Target, a helix-turn-helix transcriptional regulator from Lachnospiraceae (possibly one domain of it): MEIGSETRIATDATDRATNATNLSVSLSDNEQSVLNAIRSNPKITQKQLQEATGITLGTIKRLLPKLQEKEKLERVGNRRSGQWKVND

Starting design, a 93-residue minibinder: SNPLSRRQLRRIASTIISIIKINVKKAKTAAALYDATDESATKMISQIKSPRSLRRLVRILERKESRSKDYTTAEQIDFVADLVKDALARLLQ

Predicted starting complex, target first:
Amino acid sequence: MEIGSETRIATDATDRATNATNLSVSLSDNEQSVLNAIRSNPKITQKQLQEATGITLGTIKRLLPKLQEKEKLERVGNRRSGQWKVND
Amino acid sequence: SNPLSRRQLRRIASTIISIIKINVKKAKTAAALYDATDESATKMISQIKSPRSLRRLVRILERKESRSKDYTTAEQIDFVADLVKDALARLLQ
């Protein structure tokens, strides 16, 4: 239980400005690279995403559901024969 | 760099699958499921320093994935197999 931690606020004003700037950035470099590759090929596979972006399969598999949760990406059609739609 | 025995690797795979099943039950979103599985699996994978052990673990997980009747569980096993392949690639660089 730390009583005095909130009294160190001089750096907080600088951190707030930085945080506000960071909050306006919703997509990482990896997320942007994946979206760009999908825009170029809406039927792209995960293996083709790895080839196009250089991002590992593990990271791609973790990013795709996050992009869908952020509503930047959706699967159109059924799961196996559908394609991606990028939402700008 | 000491290789793990086949028995030790099967035990690790079984632990991974048990954790996946818990995560599947608990996670509220696909993103949360992948994050939980990534965290759990990465801790176990990081302890394996042998390329031979990582290769064998991939084969065990792929076999388990092909036998899984639950789609979501199979998908998470496949995801962990890819994490192991990523770790193997880093080790071999």
């Amino acid at each position: 239980m730390e009583i005095g931690s909130e009294t160190r606020i001089a750096t907080d004003a600088t951190d707030r400005a930085t945080n506000a700037t960071n909050l306006s950035v919703s997509l990482s470099d990896n997320e942007q690279s994946v979206l760009n590759a999908i825009r170029s090929n809406p039927k792209i596979t995960q293996k083709q995403l790895q080839e196009a972006t250089g991002i590992t399969l593990g990271t791609i598999k973790r990013l795709l559901p996050k992009l869908q949760e952020k509503e930047k990406l959706e699967r159109v059609g059924n799961r196996r024969s559908g394609q991606w739609k990028v939402n700008d | 760099s000491n290789p793990l025995s086949r028995r030790q690797l099967r035990r690790i795979a079984s632990t991974i699958i048990s954790i996946i099943k818990i995560n599947v039950k608990k996670a509220k979103t696909a993103a949360a499921l992948y994050d939980a599985t990534d965290e759990s699996a990465t801790k176990m994978i990081s302890q394996i320093k042998s390329p031979r052990s990582l290769r064998r673990l991939v084969r065990i997980l792929e076999r388990k994935e092909s036998r899984s009747k639950d789609y979501t569980t199979a998908e998470q096993i496949d995801f962990v197999a890819d994490l192991v392949k990523d770790a193997l690639a880093r080790l071999l660089q």

The site was a helical stretch of the target comprising L57, G58, T59, K61, R62, P65, K66 and E69, together with the loop residues T56 and R79. The binder faced it with helices 2 and 4. All structures and outcomes here were computed, and none was measured in an assay.

Each step made one replacement in the binder and was compared with the reference, the best design up to that point.

## Step 1: Y71A

Y71, in binder helix 4, had no steady contact with the target, and Y71A cut its ring back to a methyl group. Our model suggested that this did not appreciably affect recognition of the target. The alanine made no steady contact either, so the interface probably had little to lose. The starting design remained the reference.

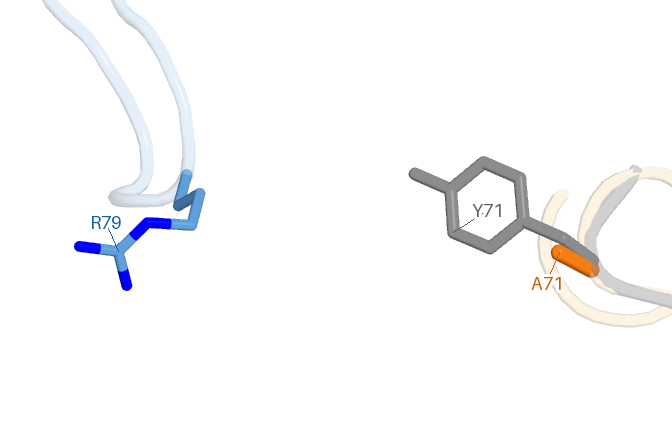
Y71A near target R79, with the old side chain in gray, the new one in orange and the target in blue. Each close-up shows one of several predicted models, with close polar atoms joined by dashes; a bond that most other predictions lack is treated as absent in the text.

## Step 2: T29I

T29, in the loop before binder helix 2, only grazed target E69. For T29I versus the reference, the advantage in predicted binding went to the reference. The isoleucine packed against E69, but a hydrocarbon is a poor partner for a carboxylate, and the lost hydroxyl may have helped to organize the loop. The replacement was dropped.

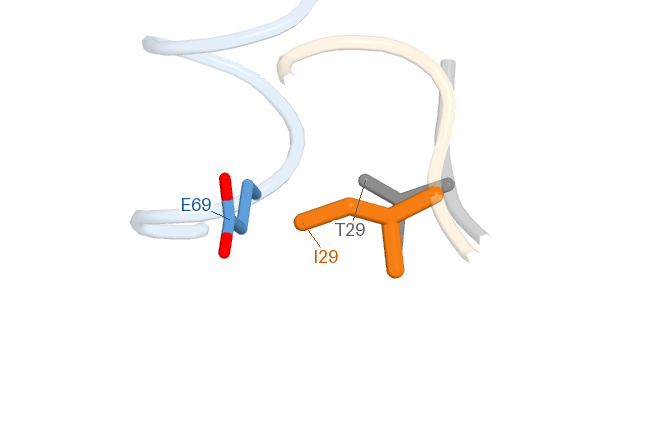
T29I beside target E69.

## Step 3: T73V

T73, in binder helix 4, made no lasting contact with the target. With T73V, which swapped its hydroxyl for a methyl, predicted binding held steady. The valine also stayed clear of the target, which likely explains why the polarity mattered little. The reference was unchanged.

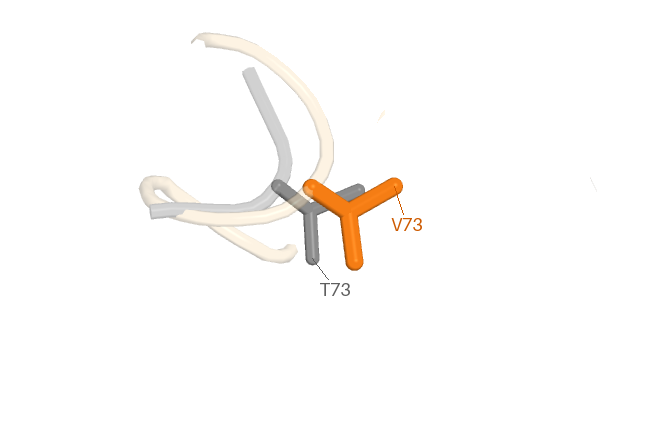
T73V, with no target residue close enough to be drawn.

## Step 4: D38G

D38, in binder helix 2, packed against target R62 and formed a salt bridge with it. Under D38G, predicted binding was better, and the variant became the reference.

The glycine scarcely reached R62, so the lost contacts alone did not explain the gain. In the new reference, however, binder D35 formed a salt bridge with R62 and binder F79 packed against it. Removing the aspartate may have freed the arginine to settle among these partners.

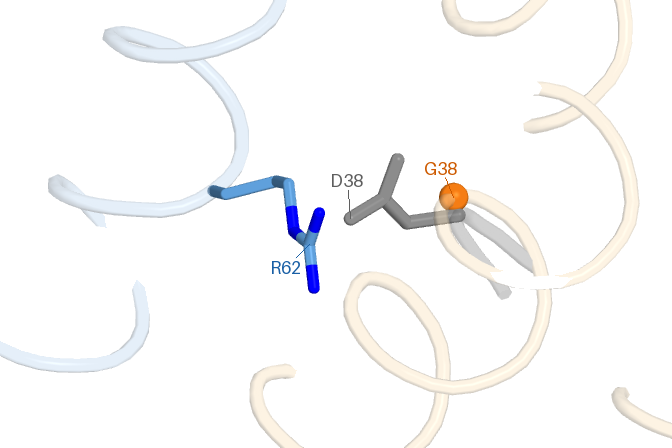
D38G beside target R62.

## Step 5: D86N

D86, in binder helix 4, packed against target T56 and hydrogen-bonded to both T56 and the backbone of G58. D86N kept the shape while removing the charge. Our model suggested that it severely hindered recognition, and it was discarded.

The variant could not be placed on the target with confidence. G58 lies near the start of a target helix, where exposed backbone NH groups and a partial positive charge suit a carboxylate. A neutral amide was probably a poor substitute.

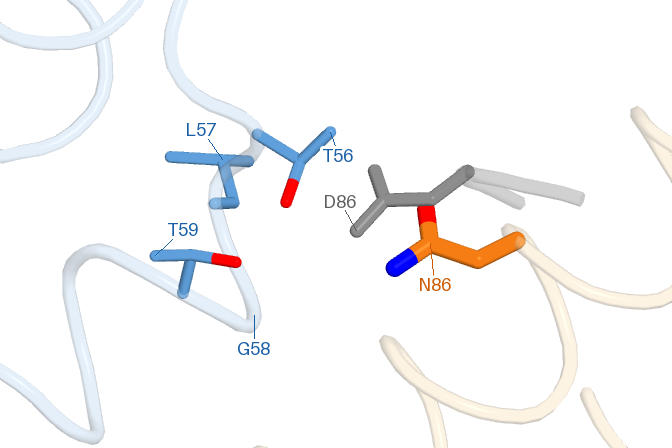
D86N with target T56, L57, G58 and T59.

## Step 6: F79Q

F79, in binder helix 4, lay against target G58, K61 and R62. In predicted binding, F79Q versus the reference gave a large advantage to the reference, which was retained.

No reliable bound arrangement emerged. A flat ring can cover the surface left open by a glycine and rest on the hydrocarbon stems of lysine and arginine. The flexible, polar glutamine presumably could not supply that packing.

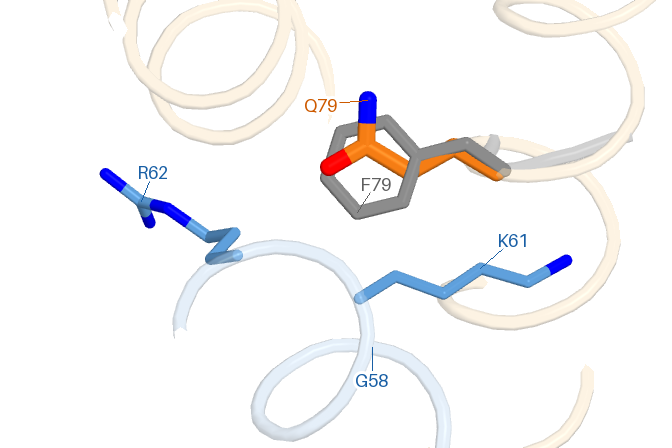
F79Q, laid onto the earlier design's pose, with target G58, K61 and R62.

## Step 7: D86Y

D86Y put an aromatic ring in place of the binder aspartate that bonded to target T56 and G58. Predicted binding deteriorated sharply, and the variant was set aside. Its position on the target was uncertain. Tyrosine can form hydrogen bonds, but it is uncharged, and its hydroxyl probably extended too far to reproduce those of aspartate.

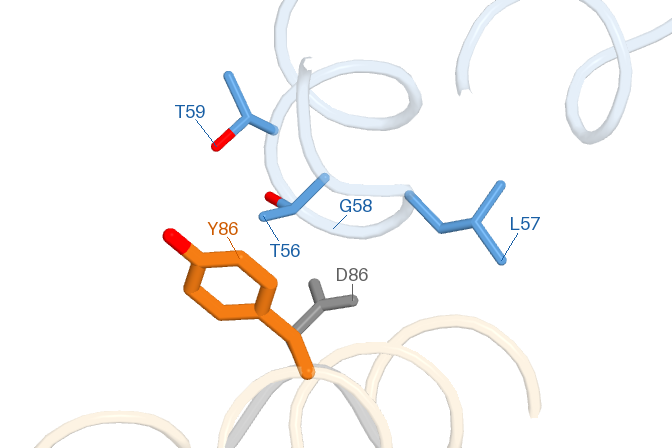
D86Y, laid onto the earlier design's pose, with target T56, L57, G58 and T59.

## Step 8: D86L

D86L offered target T56 and G58 a nonpolar side chain branched like the aspartate they had bonded to. Under this replacement, predicted binding was far worse, and the reference stood. The model found no convincing complex. Leucine's side chain cannot accept hydrogen bonds, so it would likely have left the target's donors without a partner.

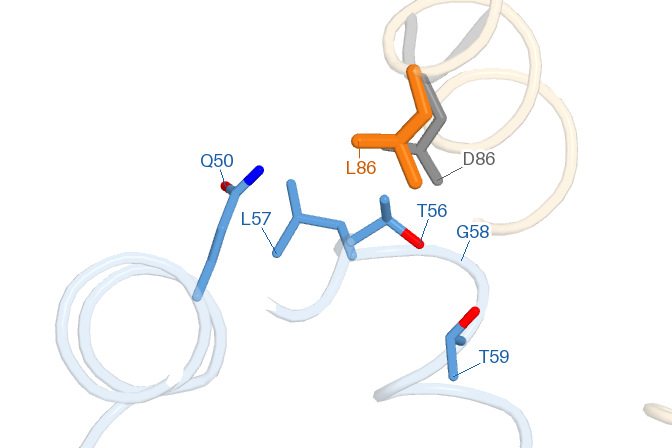
D86L, laid onto the earlier design's pose, with target Q50, T56, L57, G58 and T59.

## Step 9: D86V

D86V placed a compact hydrophobic residue at the same binder contact with target T56 and G58. Our model suggested that it greatly impaired recognition, and it was not kept. Again there was no dependable placement. Since residues of quite different sizes all fared badly here, the missing carboxylate was a likelier cause than crowding alone.

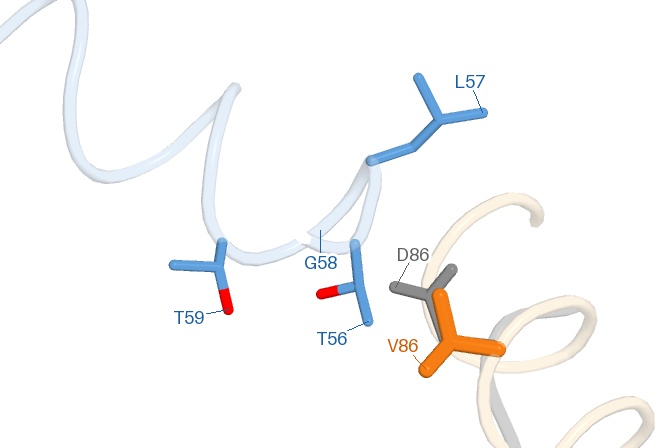
D86V, laid onto the earlier design's pose, with target T56, L57, G58 and T59.

## Step 10: Y34W

Y34, in binder helix 2, packed against target K61, R62 and P65. Between Y34W and the reference, predicted binding strongly favored the reference, so the tyrosine stayed.

The modelled complex was too uncertain to give contacts. Although tryptophan is also aromatic, its wider double ring may not have fitted among these three residues.

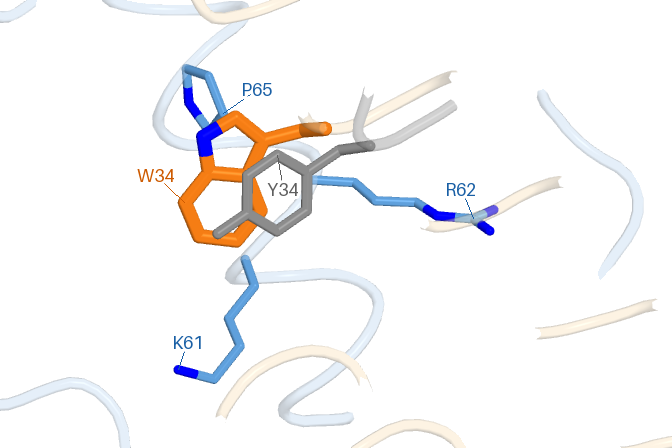
Y34W with target K61, R62 and P65.

## Step 11: A31L

A31, in binder helix 2, rested against target P65 and K66. With the larger side chain of A31L, predicted binding fell steeply, and the replacement was rejected. The variant had no well-defined position on the target. Contact through a lone methyl implies that the helices lay close together, and leucine probably pushed them apart.

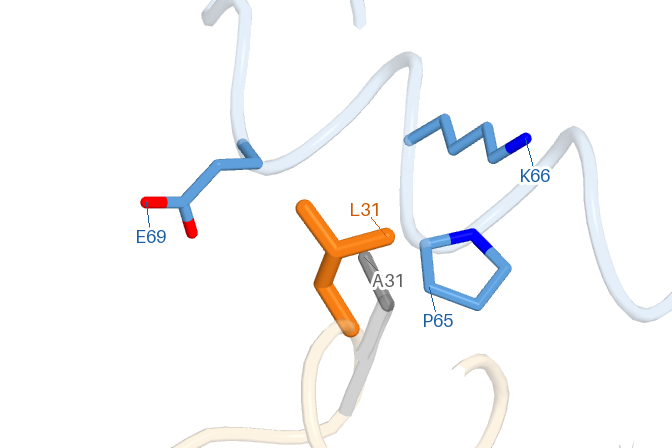
A31L with target P65, K66 and E69.

## Step 12: T29V

T29V replaced the binder loop threonine, at the fringe of target E69, with a nonpolar residue of similar size. Under T29V, predicted binding was much worse, and the reference was kept.

The valine still only brushed E69, but binder D35 lost its salt bridge with target R62. As with isoleucine, removing the hydroxyl may have disturbed the start of helix 2. The slight local contact did not account for so large a drop.

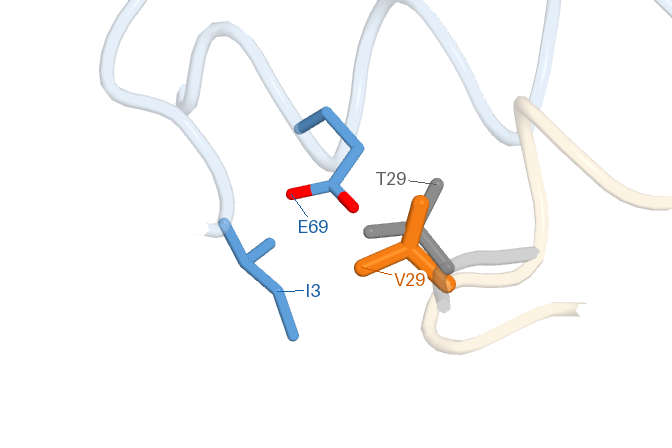
T29V with target I3 and E69, the old binder laid onto the new pose.

## Step 13: D82S

D82, in binder helix 4, packed against target L57 and formed a salt bridge with K61. Our model suggested that D82S enhanced recognition of the target. The variant, carrying both D38G and D82S, became the reference.

The serine packed against L57 and K61, while binder D78 still supplied a salt bridge to K61. The second carboxylate may have been redundant, and a small neutral residue may have been easier to bury beside the leucine.

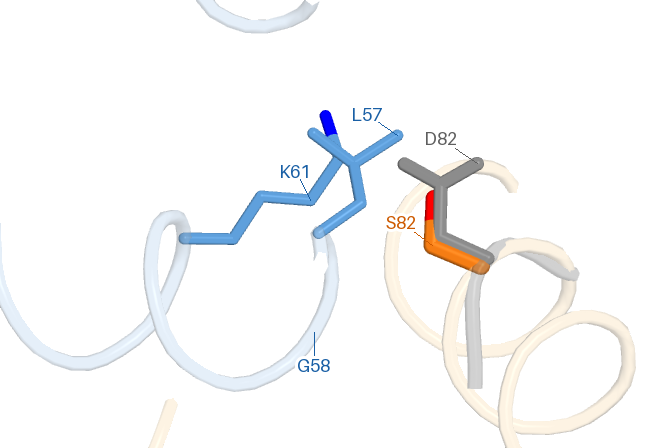
D82S with target L57, G58 and K61.

## Step 14: P3S

P3, in a loop at the binder's N-terminus, had no stable contact with the target. P3S versus the reference was roughly a tie in predicted binding. The serine also lay outside the interface, where any added flexibility apparently mattered little. It was not carried forward.

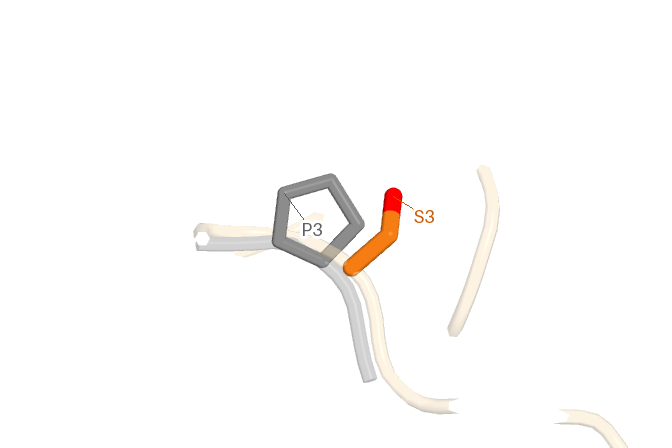
P3S, with no target residue near enough to be shown.

## Step 15: S66R

S66, in binder helix 3, did not steadily touch the target. With S66R, which added a long, positively charged side chain, predicted binding stayed about level. The arginine found no regular partner on the target and was probably too distant for its charge to matter. The reference stayed as it was.

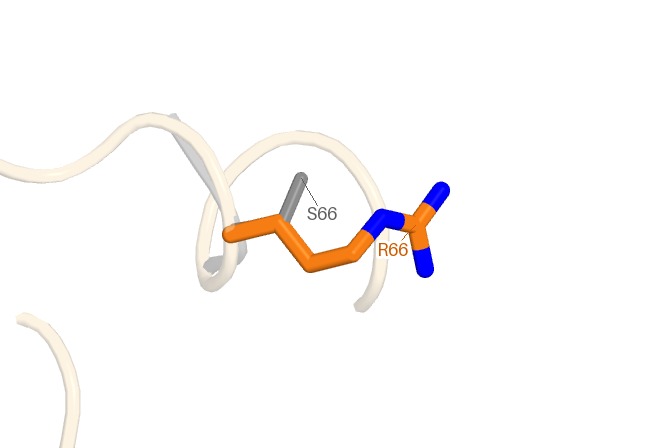
S66R, with no target residue within drawing range.

## Step 16: A31Q

A31Q put a longer, polar side chain where the binder alanine met target P65 and K66. Under this replacement, predicted binding was far worse, and it was not adopted.

The glutamine only skimmed target R62 and K66 and no longer packed on P65. Binder D86 gained a hydrogen bond to the backbone of target L57, but binder D35 lost its salt bridge with K66 and binder L83 lost its packing on G58. Changes across both helices suggested that the whole binder had shifted, consistent with the lack of room inferred for leucine.

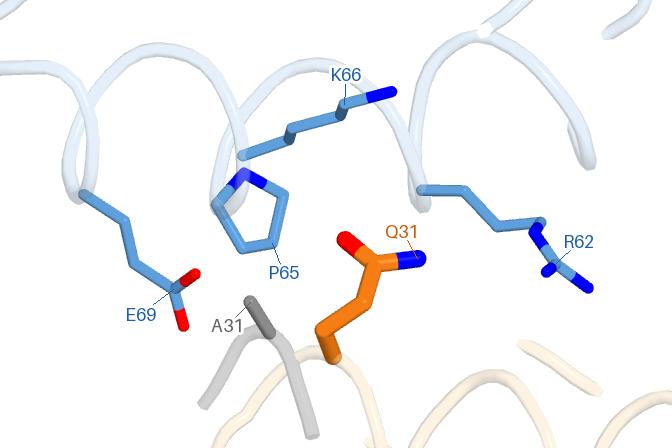
A31Q with target R62, P65, K66 and E69.

## The final design

The best design overall carried D38G and D82S. Its modelled interface was confident, and its predicted binding was far better than that of the start.

Final sequence: SNPLSRRQLRRIASTIISIIKINVKKAKTAAALYDATGESATKMISQIKSPRSLRRLVRILERKESRSKDYTTAEQIDFVASLVKDALARLLQ

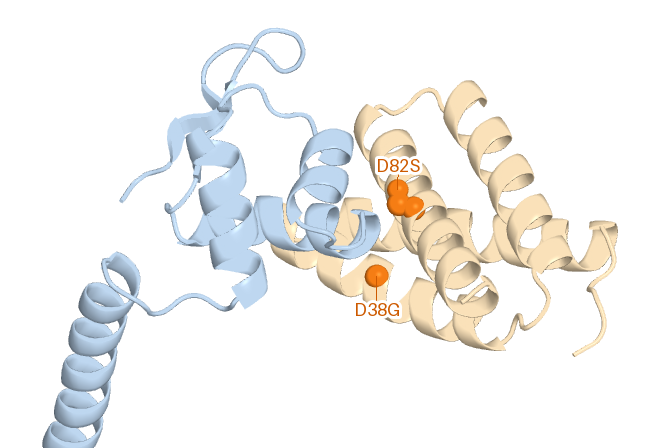
The whole final complex, with the target in pale blue, the binder in pale orange and the side chains that differ from the start as orange spheres.

## What the target wants from a binder

The predictions favored three closely fitted binder residues: an aspartate at 86 against target T56 and the G58 backbone, a phenylalanine at 79 over G58, K61 and R62, and a tyrosine at 34 against K61, R62 and P65. They also favored a small alanine at 31, facing P65 and K66, and a threonine at 29 near E69.

More acidic residues were not always better for this basic surface. Binder D35 paired with target R62 and K66, and binder D78 with K61, though neither was itself replaced. At the neighboring binder positions 38 and 82, the predictions preferred glycine and serine, respectively, to further aspartates.

Binder L83, also untested, packed on target G58. Binder Y71 packed on and hydrogen-bonded to target R79 in the final design, so its early tolerance of alanine may no longer hold. The replacements at binder positions 3, 66 and 73 made little difference.

The predictions argued against removing the charge at 86, trading the ring at 79 for a flexible polar chain, enlarging 31 or 34, and making 29 hydrophobic.